# Tuning a nanobody against an MmcQ-like protein

The starting design was a nanobody (VHH) seated against strands and loops of an MmcQ-like protein from Actinomycetes. All structures were computed, as was each change's effect on binding; nothing was measured.

Target sequence: MTPQELSECALELPGTLDDEAFGPGATVFKVEGKVFAILQDETDSQPAQVTLKCAPDLALHLRDQYPAVGPGYHVNKRHWNTVVLDSTIPSPEVREMVEHSWDRVVAGMTKAARDRLTLQRG

Starting nanobody: QLQLVESGGGLVQAGGSLRLSCTASGSILFEGWFRQGPGKEREFVAVIESSRGIPYYVDSVKGRFTISRDNAKNTLYLQMNSLKSEDTAVYYCAALALMPGEWDIYWGKGTRVTVSS

Folding the sequences together gives this model.
Amino acid sequence: MTPQELSECALELPGTLDDEAFGPGATVFKVEGKVFAILQDETDSQPAQVTLKCAPDLALHLRDQYPAVGPGYHVNKRHWNTVVLDSTIPSPEVREMVEHSWDRVVAGMTKAARDRLTLQRG
Amino acid sequence: QLQLVESGGGLVQAGGSLRLSCTASGSILFEGWFRQGPGKEREFVAVIESSRGIPYYVDSVKGRFTISRDNAKNTLYLQMNSLKSEDTAVYYCAALALMPGEWDIYWGKGTRVTVSS
């Protein structure tokens, strides 16, 4: 999955907005004001990567299954993975990881926020 | 919550230098400087990506400004050289940080830089 494809996948999710407040280096994807994905652009020497929320047991499983999946940045490694976008993970599985992150963040929201998102799904 | 404290602003003659500082602690992925000049919208100046150490600059400051971080002091710096009247603005420190289980964007209160001719 390319960074462009990841951005498209994230923006398809209900209530998702992107934010490039930090200039050219990163795109932050939010739902109801909460971050669920941070896409860091590729460099000359490093591929792009995305930070995603994940259930703790699934996060450990994905790190064991895929070399491109590692613990999230700094503390709270239990709930956040970093996924390197080096094309070694099939695109459908990366899409599922993005959707899972959105679901985990939405699950922590108020009923009013979740209801707004449900209406968007129609 | 994360608190960002800027310092180092002031009055300086054109061609002069200033060094801005911002103290912040926590799990910071991006941190940087933004500015808002008189009658203008806030614009990106310089950011640094902490995980890979990659700096980014707006074109108008390339070669004159340098962003850096002292990890031991949890301090972000902006070295501003060859200052021009167009650099007059309120400068804001900002961070994309993970605080108790959530990522968010945090902003400082700003420090004023005035460049006189």

Numbering is sequential along each chain, with no antibody scheme.

The binder's F30, F34, V47, A94, L96 and I105 surrounded target F22. Binder L29 and W103 both met target I38, while binder E49 hydrogen-bonded to target Q40 and binder S50 and S51 rested against target Y73.

Each variant was made from the best design so far and compared with it. Only improvements were carried forward.

## S to M at position 27

Changing S to M at position 27 left the modelled interface about the same. Both side chains touched target H74, and the longer methionine found no additional partner.

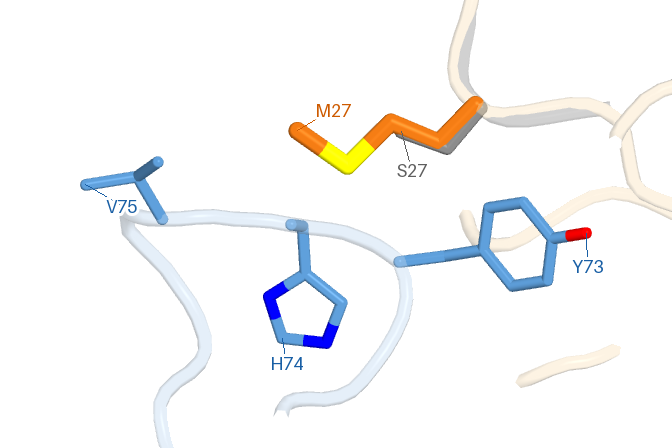
S to M at position 27, with the old side chain gray, the new one orange and target Y73, H74 and V75 blue. Dashes in these pictures mark polar contacts in a single prediction; the discussion ignores those that don't recur across predictions.

## F to M at position 30

The modelled interface held steady with F to M at position 30. Methionine kept the ring's contacts with target F22 and A26 but gave up G25 and Q40, while binder S27 gained target V75. A flexible hydrophobic side chain apparently sufficed here.

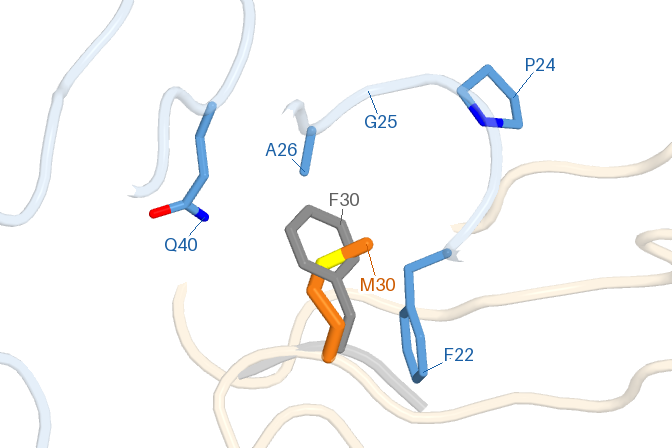
F to M at position 30, with target F22, G25, A26 and Q40.

## A to W at position 95

With A to W at position 95, the modelled interface deteriorated. Tryptophan, like alanine, only grazed target F22, and binder Y56 lost contact with target P24. The added bulk may have disturbed its neighbours while offering the target little.

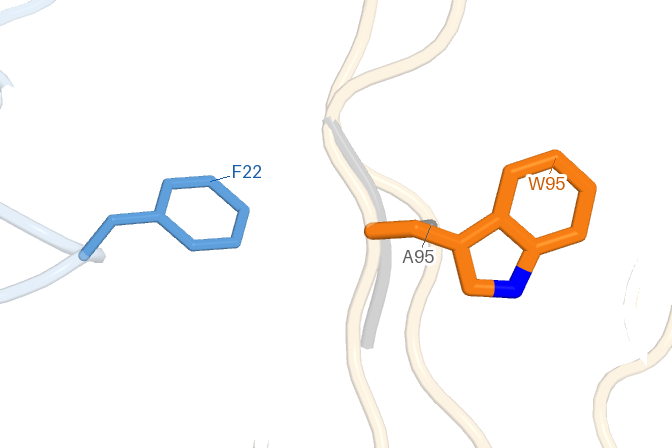
A to W at position 95, with target F22.

## Y to I at position 56

The substitution of Y to I at position 56 made little difference to the modelled interface. Tyrosine had covered target P24 and G25; isoleucine reached only P24, and binder F30 also lost G25. Contact with that glycine seemed dispensable.

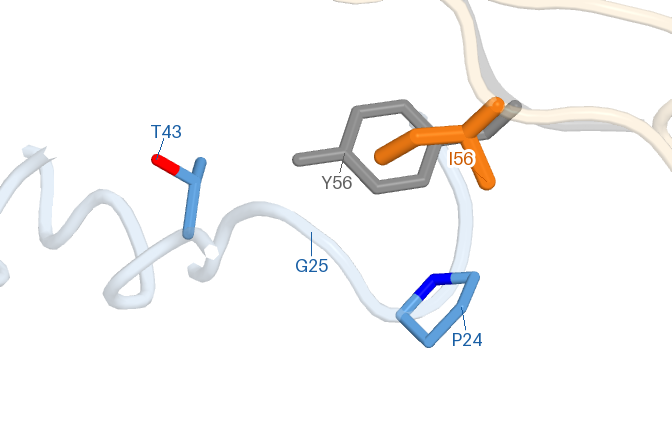
Y to I at position 56, with target P24, G25 and T43.

## S to T at position 50

After S to T at position 50, the modelled interface was essentially unchanged. Serine's simple contact with target Y73 became a hydrogen bond. Such a bond may only repay the cost of taking polar groups out of water.

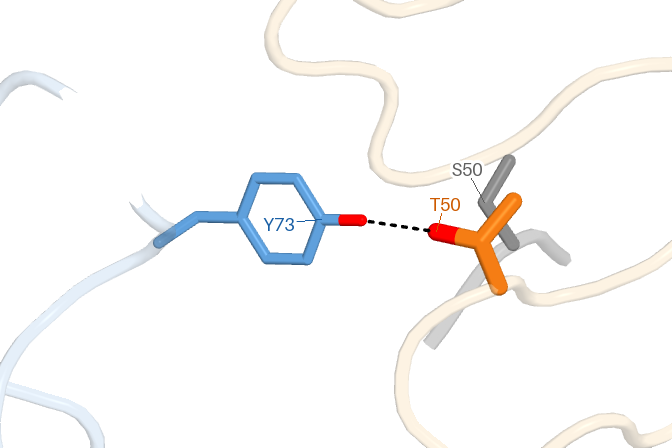
S to T at position 50, with target Y73.

## W to F at position 103

Changing W to F at position 103 roughly preserved the modelled interface. Phenylalanine still met target V35, I38 and W80, though no longer T51. Elsewhere, binder S27, Y56 and L96 lost target H74, P24 and V28, respectively. The smaller aromatic ring appeared to cover enough of this hydrophobic patch.

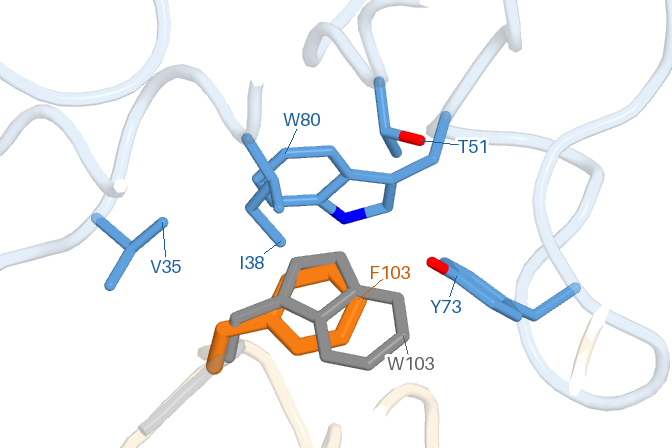
W to F at position 103, with target V35, I38, T51 and W80.

## F to Y at position 30

The modelled interface stayed level with F to Y at position 30. Tyrosine retained target F22, G25, A26 and Q40 and added a hydrogen bond to the G25 backbone. Together with the methionine variant, this suggested that covering F22 and A26 was the position's main job.

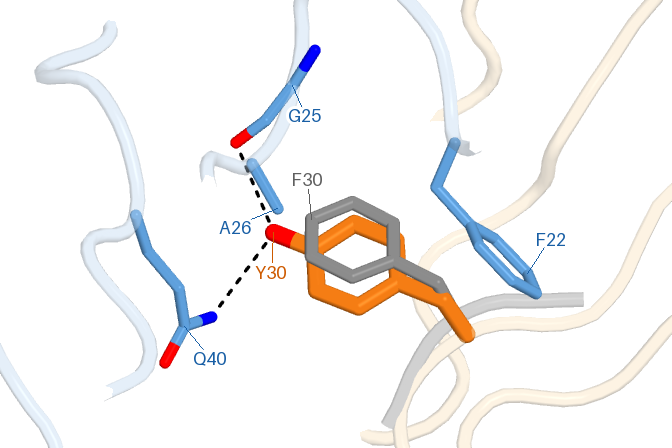
F to Y at position 30, with target F22, G25, A26 and Q40.

## L to T at position 29

The modelled interface deteriorated on changing L to T at position 29. Leucine had lain against target I38, Q40 and Y73. The variant could not be placed reliably, so its contacts are unknown; shorter, more polar threonine may have filled that space poorly.

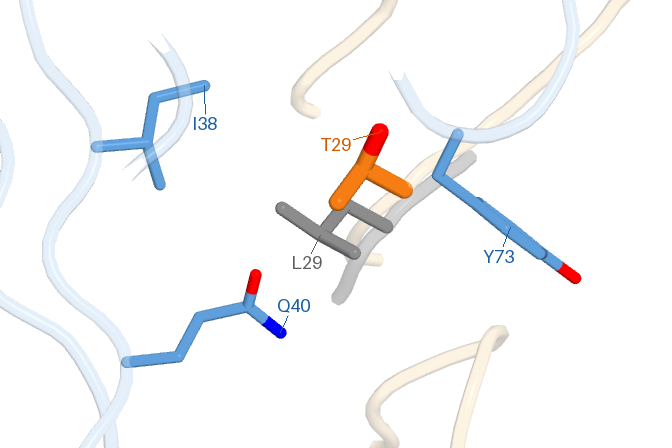
L to T at position 29, with target I38, Q40 and Y73.

## P to E at position 100

Changing P to E at position 100 improved the modelled interface, and this variant became the best design so far. Neither residue touched the target consistently, so direct contacts do not explain the gain. Removing proline's backbone constraint may have let the binder loop settle differently.

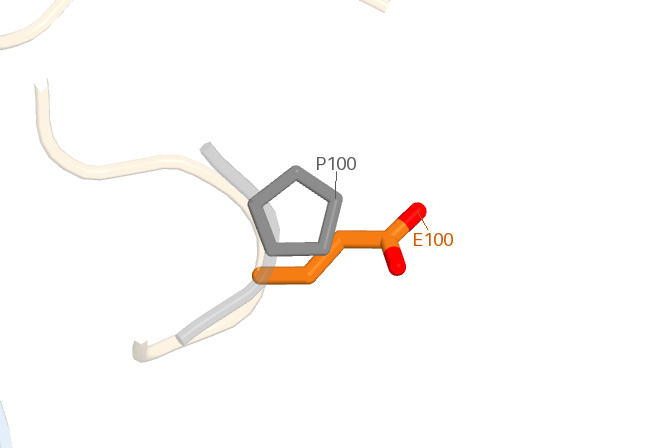
P to E at position 100, with no target residue near enough to draw.

## L to F at position 29

With L to F at position 29, the modelled interface deteriorated sharply. Leucine now touched target I38 and Q40; phenylalanine kept both and added Y73. However, binder F30 lost target G25, binder W103 lost target T51, and the backbone of binder G101 lost a hydrogen bond to target W80. The larger ring may have crowded its neighbours out of place.

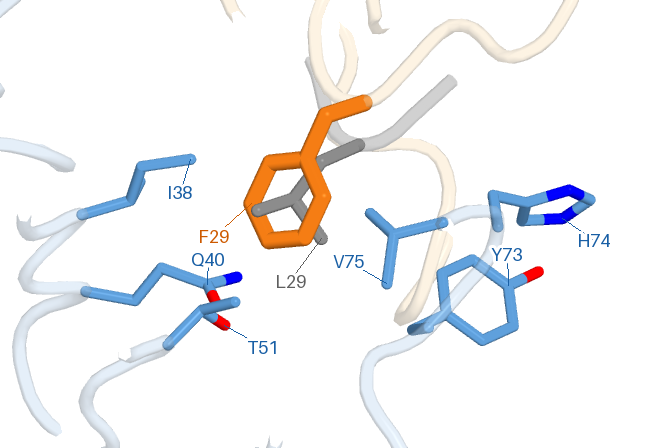
L to F at position 29, with target I38, Q40, T51 and Y73.

## W to L at position 103

The substitution of W to L at position 103 made the modelled interface deteriorate greatly. Leucine kept target V35, I38 and W80 but lost T51 and H74. Binder L29 traded target I38 and Q40 for H74 and V75, and binder F30 lost target G25. Phenylalanine had been tolerated with the same partners as leucine, suggesting that a broad, flat ring mattered.

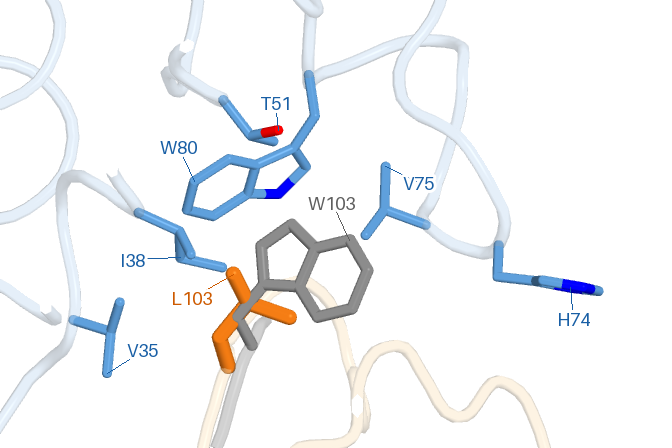
W to L at position 103, with target V35, I38, T51, H74 and W80.

## L to K at position 29

After L to K at position 29, the modelled interface deteriorated. Lysine retained target I38 and Q40, reached T51 and hydrogen-bonded to Q40 and T51, while binder S50 lost target Y73. The new bonds probably could not offset burying a charge beside hydrophobic I38.

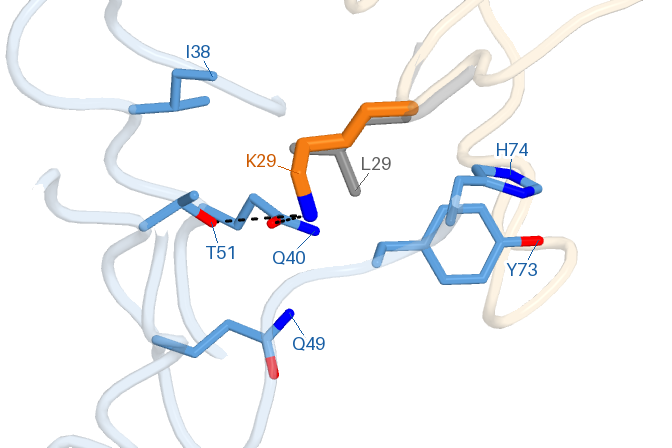
L to K at position 29, with target I38, Q40, T51 and Y73.

## S to L at position 50

The modelled interface improved with S to L at position 50, which was carried forward alongside E100. Leucine leaned on target Y73 as serine had, and neighbouring binder S51 gained a hydrogen bond to target Q40. Since threonine's hydrogen bond had brought no gain, the tyrosine ring may favor a larger nonpolar partner.

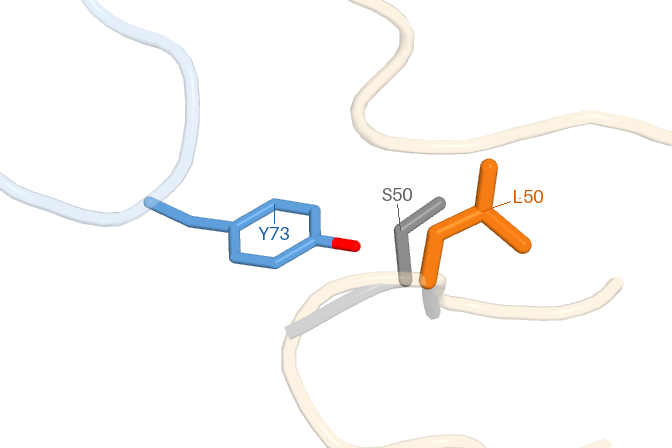
S to L at position 50, with target Y73.

## W to H at position 103

Changing W to H at position 103 caused the modelled interface to deteriorate severely. Tryptophan had met target V35, I38, T51 and W80, whereas histidine held no consistent contact and the nanobody shifted. Binder L29 and S51 lost target Q40, binder F30 exchanged target G25 for I38, and the binder's G101 backbone hydrogen-bonded to target K34. Although aromatic, histidine was probably too small and polar for this patch.

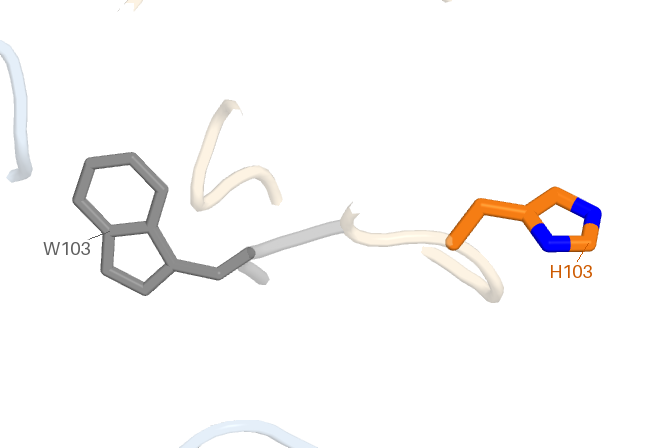
W to H at position 103, with the old binder overlaid on the new pose and no target residue near enough to draw.

## E to M at position 31

With E to M at position 31, the modelled interface remained comparable. Neither side chain engaged the target steadily, and a new contact between binder W103 and target H74 brought no evident benefit.

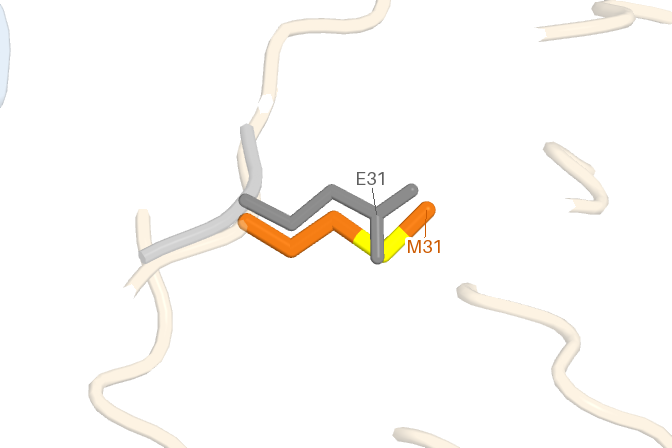
E to M at position 31, with no target residue within drawing range.

## E to D at position 49

The substitution of E to D at position 49 improved the modelled interface and was kept. Both acids hydrogen-bonded to target Q40, so the contacts alone do not explain the difference. The shorter aspartate may have sacrificed less freedom of movement to make that bond.

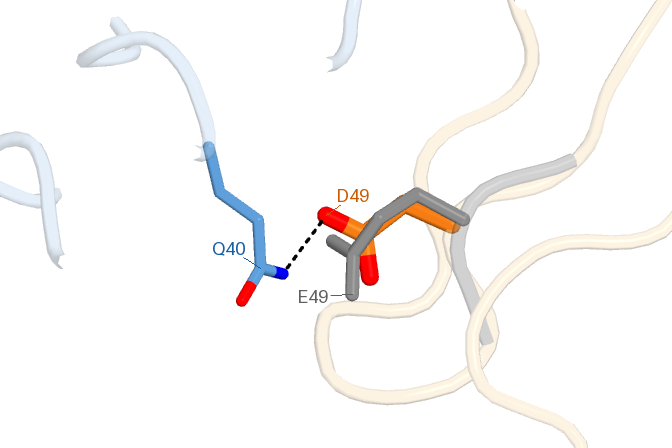
E to D at position 49, with target Q40.

## The final design

The best design overall combined P to E at position 100, S to L at position 50 and E to D at position 49. Its modelled interface was greatly improved over the start and was predicted with confidence.

Final nanobody: QLQLVESGGGLVQAGGSLRLSCTASGSILFEGWFRQGPGKEREFVAVIDLSRGIPYYVDSVKGRFTISRDNAKNTLYLQMNSLKSEDTAVYYCAALALMEGEWDIYWGKGTRVTVSS

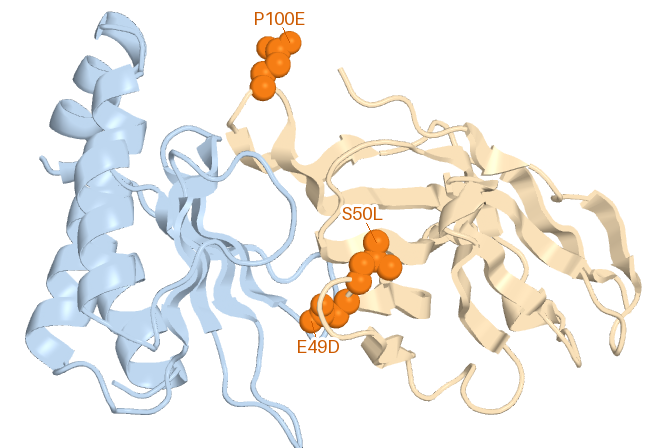
The final complex, with the target pale blue, the binder pale orange and side chains that differ from the start as orange spheres.

## What this target wants from a binder

The predictions favor a hydrophobic enclosure for target F22, built from binder F30, F34, V47, A94, L96 and I105. Position 30 also accepted methionine or tyrosine. Around target I38, the preferences were stricter: leucine at binder position 29, and a large hydrophobic ring, tryptophan or phenylalanine, at 103.

They also favor leucine at binder position 50 against target Y73, aspartate at 49 joining binder S51 in hydrogen bonds to target Q40, and glutamate over proline at 100. In the final model, that loop linked the binder's G101 backbone to target W80 and formed a salt bridge from binder E102 to target K53.

The predictions argue against threonine, phenylalanine or lysine at binder position 29, leucine or histidine at 103, and tryptophan at 95. Extra contacts or hydrogen bonds did not reliably raise predicted binding; a side chain's size, shape and polarity appeared to matter more.